# Side-chain replacements in a nanobody against an ankyrin repeat protein

The target is an ankyrin repeat domain-containing protein from Alphaproteobacteria.

Target sequence: MLSLDDIRWSELQHAYGDASNIPNLLRRLASSPGPKRNHRDAPWFDLWSSLCHQGDVYSASYVAVPHIVKIAGEVKEPIDFSFFQMPAAIEIARLTGHGPDIPAAYADDYHRAIAQLVENVSLHRNEAWDQPMLLSAAAAQAVAKGHIDVAEALLNLDAHWIAKINSFEFD

Starting nanobody, numbered sequentially along the chain: EVQLVESGGGQVETGGSLRLSCQASGSTFGLRNMAWFRQRPGKEREFVATIRWNTGSTTYGSSVKGRFTISRDNAKSTVYLQMNSLKPEDTAVYYCYAKFYVLSSWGQGTQVTVSS

Every structure and binding effect here is computed from a model's assessment of the predicted interface, and none is measured.

## 1. p.Tyr101Asn/p.Ser104Arg

In the binder's CDR3 loop, Tyr101 sits against target Trp48, Cys52, Gln85, Ala89 and Leu155, while Ser104 hydrogen-bonds to target Asp158. What happens when they become asparagine and arginine?

Predicted binding is greatly reduced, and the starting design remains the current lead. The candidate has no reliable placement on the target. Asparagine is probably too small and polar for this largely hydrophobic pocket, though the bulky arginine may share the blame.

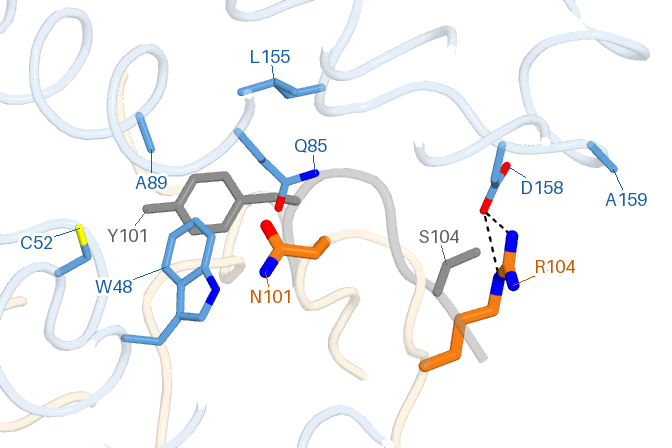
The p.Tyr101Asn/p.Ser104Arg replacements, with old side chains in gray, new ones in orange, and target residues including Trp48, Leu155 and Asp158 in blue. Only one of the repeated predictions is pictured each time, with dashes for its possible hydrogen bonds; the discussion ignores those that don't recur across predictions.

## 2. p.Arg52Asn/p.Lys99Met

Binder Arg52, in CDR2, has no consistent partner, while CDR3 Lys99 touches target Asn156 and hydrogen-bonds to the target backbone at Leu155 and Leu157. How do asparagine and methionine fare here?

They rank far lower than the current lead, with no dependable binding geometry. Methionine approximates lysine's length but lacks the amino group that donates hydrogen bonds to backbone carbonyls. That is a plausible cause, although neither replacement is tested alone.

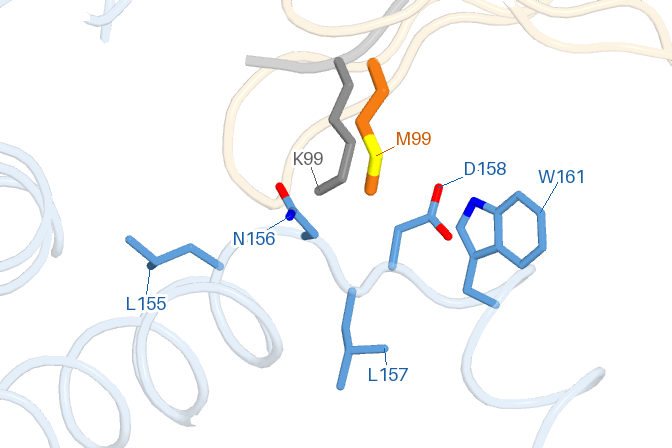
The p.Lys99Met replacement beside target Leu155, Asn156 and Leu157.

## 3. p.Leu31Ile/p.Phe100Met

Leu31 in the binder's CDR1 grazes target Gln54, and Phe100 in CDR3 leans on target Trp48. What follows from installing isoleucine and methionine?

The candidate comes out ahead in the prediction, and both replacements are carried forward. Ile31 still grazes Gln54, while Met100 only brushes target Gln85. Binder Arg32 trades its salt bridge with target Glu152 for contact with target Gly55. These contacts do not readily explain the gain.

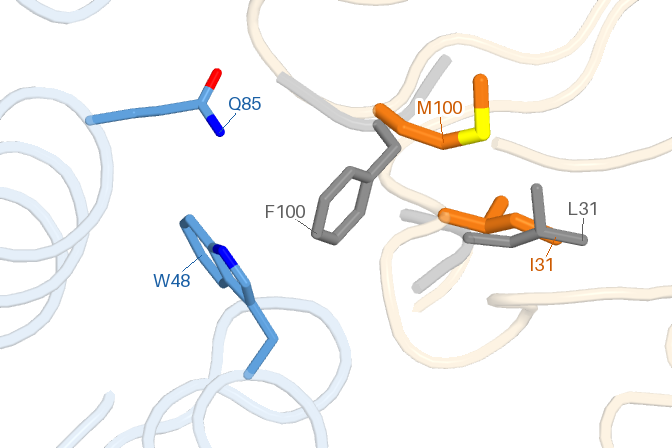
The p.Leu31Ile/p.Phe100Met replacements, with target Trp48 and Gln85.

## 4. p.Lys99Asn/p.Tyr101Met

Binder Lys99 bonds to the target backbone at Leu155 and Leu157, and Tyr101 meets target Trp48, Gln85, Ala89 and Leu155. How does a candidate with asparagine and methionine compare?

It underperforms in silico. Asn99 bonds to the backbone of target Asn156 instead. Met101 keeps the tyrosine's neighbors and bonds through its backbone to Gln85, but binder Val102 loses its contacts with target Phe81 and Gln85. The loop seems to settle less favorably, even though methionine can occupy the pocket.

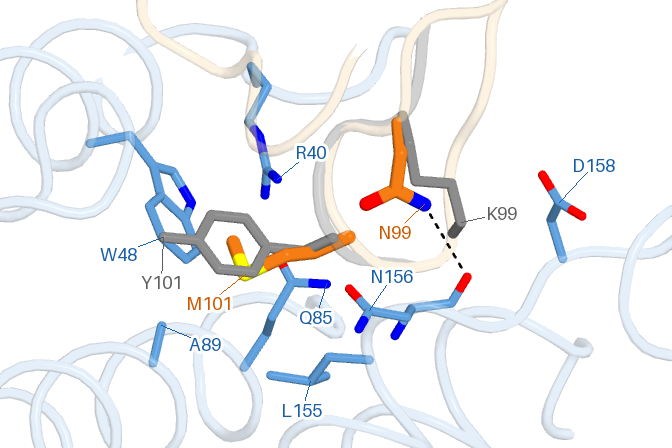
The p.Lys99Asn/p.Tyr101Met replacements among target Trp48, Gln85, Leu155 and Asn156.

## 5. p.Phe29Met/p.Tyr97Thr

CDR1 Phe29 nestles among target Phe45, Trp48, Ser49 and His53 and shares a backbone hydrogen bond with target Gln54. CDR3 Tyr97 hydrogen-bonds to target Asp158 and Trp161. What is the effect of methionine at 29 and threonine at 97?

The result is a large predicted loss, leaving the binder's position uncertain. The target's aromatic cluster probably prefers a flat ring to a flexible chain, and threonine may be too short to reach the tyrosine's partners. Either could be responsible.

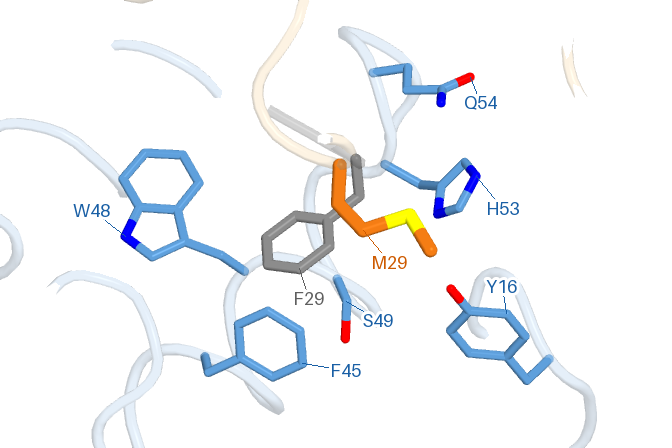
The p.Phe29Met replacement near target Phe45, Trp48 and His53.

## 6. p.Val102Ile

CDR3 Val102 contacts target Phe81, Gln85, Pro132, Leu135 and Leu155, and its backbone hydrogen-bonds to Gln85 and the Leu155 backbone. What does isoleucine's extra carbon do?

It sharply reduces predicted binding, and no trustworthy complex emerges. Both side chains are hydrophobic and branched, so size is the likely problem. In a snug recess, extra bulk could push the binder's backbone away from its hydrogen-bond partners.

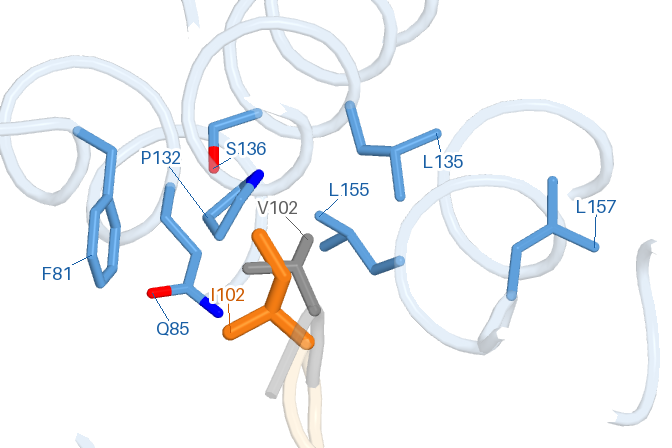
The p.Val102Ile replacement among target Phe81, Pro132, Leu135 and Leu155.

## 7. p.Tyr101His

Binder Tyr101 rests against target Trp48, Gln85, Ala89 and Leu155. How does histidine, another aromatic residue, behave there?

This candidate falls far behind in the prediction and cannot be placed with confidence. Aromatic character alone appears insufficient: histidine's smaller, more polar ring probably covers the hydrophobic surface poorly and costs more to remove from water.

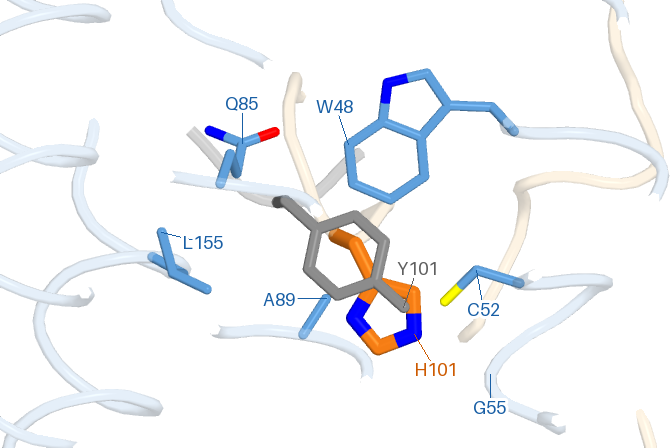
The p.Tyr101His replacement with target Trp48, Gln85, Ala89 and Leu155.

## 8. p.Ile31Leu/p.Lys99Gly

Binder Ile31 lightly touches target Gln54, while Lys99 lies along target Leu155 to Asp158, bonding to their stretch of backbone. What if position 31 returns to leucine and 99 becomes glycine?

Predicted binding drops steeply, with no convincing arrangement of the complex. Leucine is tolerated in the starting design, so suspicion falls mainly on glycine, which removes the side chain's hydrogen bonds and may loosen CDR3.

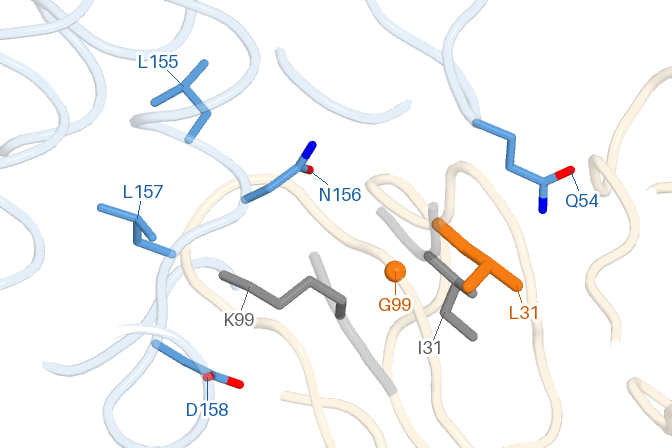
The p.Ile31Leu/p.Lys99Gly replacements with target Gln54 and Leu155 through Asp158.

## 9. p.Met100Asn/p.Leu103His

In CDR3, Met100 brushes target Gln85, and Leu103 lies against target Phe81 and Pro132. How do the more polar asparagine and histidine compare?

The candidate ranks lower than the current lead. Asn100 grazes target Leu155, and His103 leaves the hydrophobic patch for faint contact with target Leu157 and Asp158. Binder Lys99 shifts a hydrogen bond from the target backbone at Leu155 to Asn156. Added polarity may suit this loop poorly, but the individual effects cannot be separated.

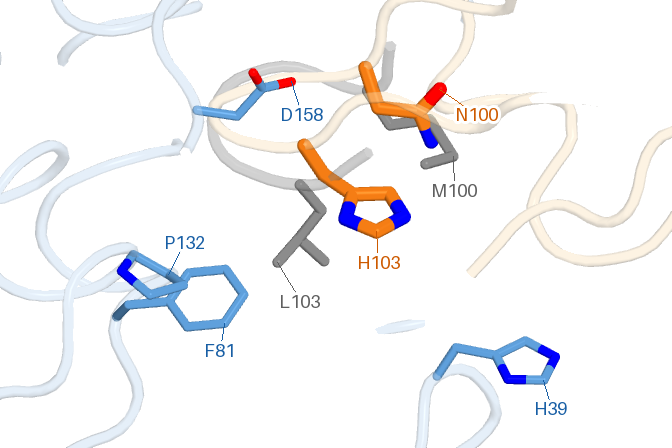
The p.Met100Asn/p.Leu103His replacements near target Phe81, Pro132 and Asp158.

## 10. p.Tyr97Gln/p.Tyr101Leu

Binder Tyr97 hydrogen-bonds to target Asp158 and Trp161, and Tyr101 occupies the pocket lined by target Trp48 and Leu155. What comes of using polar glutamine at 97 and hydrophobic leucine at 101?

The pair underperforms badly in silico and yields no reliable contacts to inspect. Each replacement retains part of tyrosine's chemistry, but neither has its reach or broad ring, which may matter at either site.

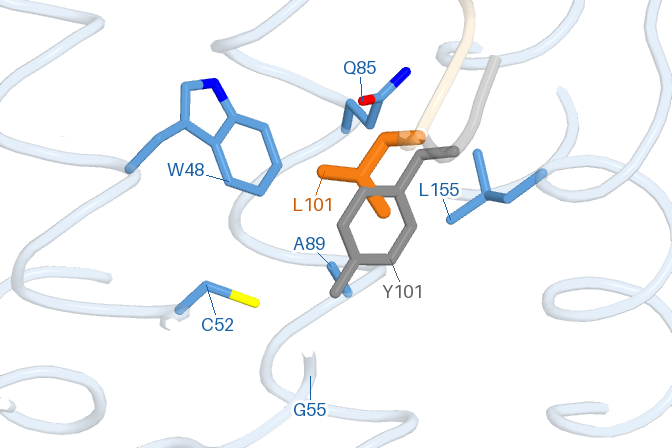
The p.Tyr101Leu replacement beside target Trp48, Ala89 and Leu155.

## 11. p.Gly30Leu/p.Leu103Tyr

CDR1 Gly30 makes no lasting contact, while CDR3 Leu103 touches target Phe81 and Pro132. What happens when they grow to leucine and tyrosine?

Predicted binding is improved, making this candidate the current lead. Leu30 reaches target His39 and Trp48, whereas Tyr103 only skims target Leu157 and Asp158. Elsewhere, binder Arg32 hydrogen-bonds to target Asn156 and framework Glu44 forms a salt bridge with target Lys164, although binder Tyr97 and Lys99 lose their bonds to target Asp158 and Leu155, respectively. New hydrophobic contact at position 30 is an attractive explanation, but it is not isolated.

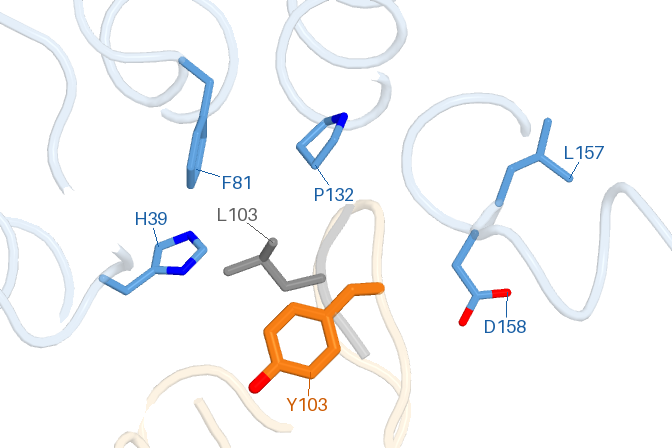
The p.Leu103Tyr replacement with target His39, Phe81, Pro132, Leu157 and Asp158.

## 12. p.Tyr101Lys

In the current lead, Tyr101 contacts target Trp48, Cys52, Gln85, Ala89 and Leu155. How does a long, positively charged lysine fare?

It ranks far lower. Lys101 retains Gln85, Ala89 and Leu155 but loses Trp48 and Cys52. Salt bridges appear from binder Arg32 and Lys99 to target Glu152 and Asp158, while that of binder Glu44 disappears. The new pairings apparently cannot offset losing the ring and putting a charge in mostly nonpolar surroundings.

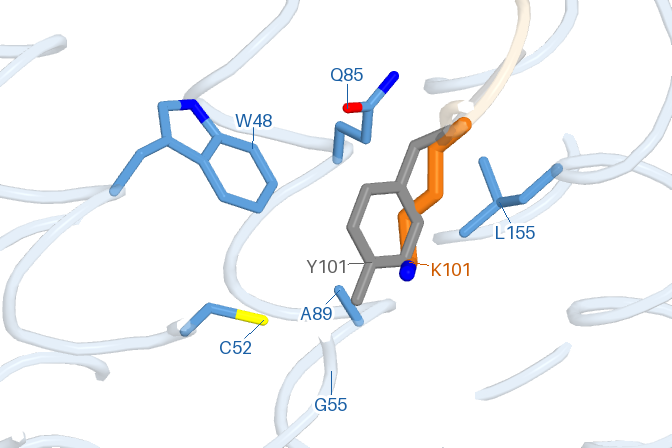
The p.Tyr101Lys replacement among target Trp48, Cys52, Gln85 and Leu155.

## 13. p.Tyr101Leu/p.Tyr103Pro

Binder Tyr101 spans the pocket from target Trp48 to Leu155, and Tyr103 skims target Leu157 and Asp158. What do leucine and proline bring?

They bring a large predicted loss. Leu101 reaches only target Ala89 and Leu155, Pro103 makes marginal contact with target Leu155 and Leu157, and binder Ser104 loses its backbone hydrogen bond to Asp158. Leucine probably underfills the pocket, and proline may distort the neighboring backbone.

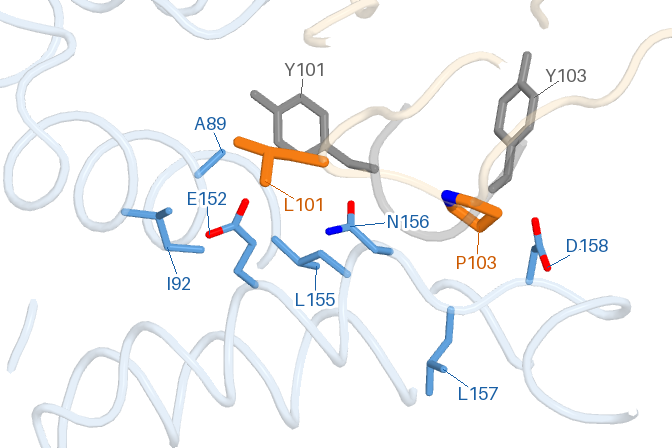
The p.Tyr101Leu/p.Tyr103Pro replacements near target Ala89, Leu155, Leu157 and Asp158.

## 14. p.Leu30Gly/p.Val102Gly

Binder Leu30 rests on target His39 and Trp48. Binder Val102 touches target Pro132, Leu135 and Leu155, sharing a backbone hydrogen bond with the last. What if both become glycine?

Predicted binding is greatly reduced. Gly30 has no stable partner, and Gly102 merely grazes target Gln85 and Leu155, without the backbone bond. Together with the isoleucine result, this suggests that valine's size helps seat the backbone, though removing Leu30 may also contribute.

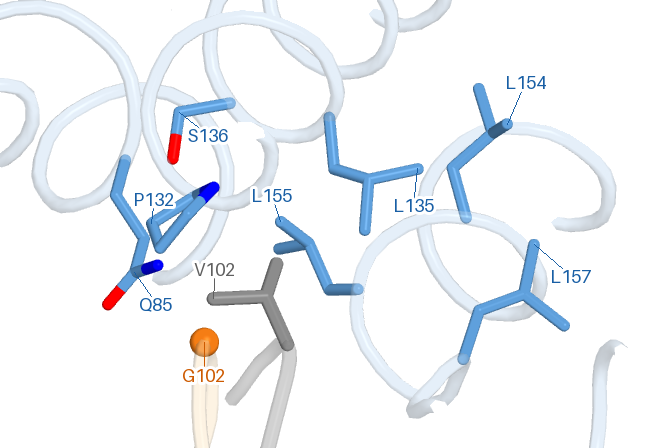
The p.Val102Gly replacement with target Pro132, Leu135 and Leu155.

## 15. p.Tyr101Phe

Binder Tyr101 is surrounded by target Trp48, Cys52, Gln85, Ala89 and Leu155. What is the effect of removing only its hydroxyl group?

The candidate comes out behind in the prediction, though by less than with lysine. Phe101 keeps the same neighbors, while binder Leu30 loses touch with Trp48. The hydroxyl may fine-tune the fit, but no hydrogen bond from it to the target is seen, so the contacts explain little.

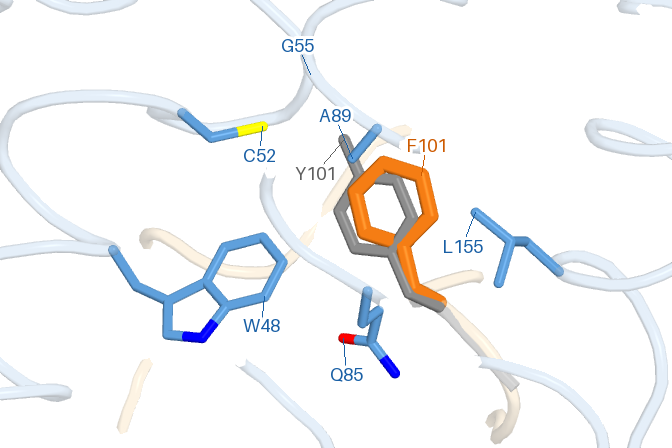
The p.Tyr101Phe replacement beside target Trp48, Cys52, Ala89 and Leu155.

## 16. p.Trp53Met

Trp53 in the binder's CDR2 lies against target Gln54 and hydrogen-bonds to it. How does the slimmer methionine compare?

It outperforms tryptophan in silico and is carried into the current lead. Met53 has only slight contact with Gln54, which now hydrogen-bonds to binder framework Asn74. Removing the bulky ring may let the glutamine settle against a better-placed partner.

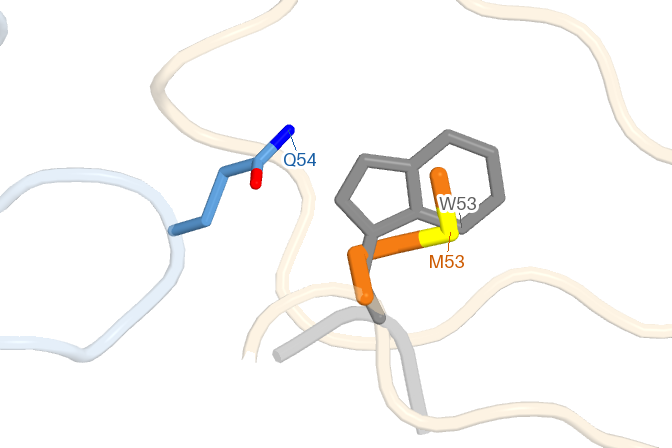
The p.Trp53Met replacement next to target Gln54.

## 17. p.Asn54Gly/p.Tyr97Asp

CDR2 Asn54 touches target Gln54 and hydrogen-bonds to target Asp56 and His98, while CDR3 Tyr97 leans on and bonds to target Trp161. What follows from glycine and aspartate at these positions?

Predicted binding is reduced, so the current lead stands. Gly54 only brushes Gln54 and Asp56, Asp97 finds no regular partner, and binder Asn74 loses its bond to Gln54. Binder Met53 and Trp106 gain contact with Gln54 and Trp161, respectively, but this probably cannot repay the lost hydrogen bonds.

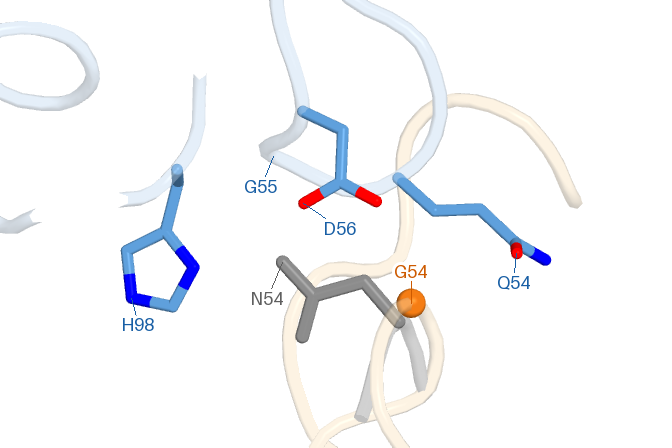
The p.Asn54Gly replacement near target Gln54, Asp56 and His98.

## What this target wants from a binder

The best design is candidate 16, carrying p.Gly30Leu/p.Leu31Ile/p.Trp53Met/p.Phe100Met/p.Leu103Tyr. It ranks far higher than the starting nanobody, and its interface is predicted with confidence.

Final sequence: EVQLVESGGGQVETGGSLRLSCQASGSTFLIRNMAWFRQRPGKEREFVATIRMNTGSTTYGSSVKGRFTISRDNAKSTVYLQMNSLKPEDTAVYYCYAKMYVYSSWGQGTQVTVSS

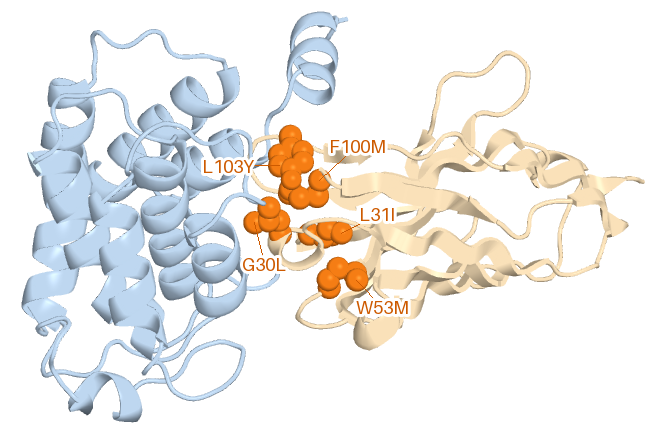
The final complex, with the target in pale blue, the binder in pale orange and side chains that differ from the start as orange spheres.

The predictions most clearly favor a closely fitted pair in CDR3. Binder position 101 prefers tyrosine against target Trp48, Cys52, Gln85, Ala89 and Leu155, with even phenylalanine falling short. Position 102 prefers a compact valine beside target Pro132 and Leu135, its backbone bonded to Leu155.

In CDR1, they favor aromatic Phe29 and hydrophobic Leu30 around target Trp48. Nearby, they favor hydrogen-bonding side chains: binder Asn54 for target Asp56 and His98, Tyr97 for target Trp161, and Ser104 for target Asp158. These preferences are less certain because they rest on paired replacements. The same caution applies to binder Lys99, which is not among the final design's main contacts, although every candidate replacing it ranks lower.

Binder positions 31, 53, 100 and 103 leave room for change, with methionine preferred to tryptophan at 53. The predictions argue against smaller or charged side chains at 101, against enlarging or removing the side chain at 102, and against assuming that a chemically similar replacement is harmless at either.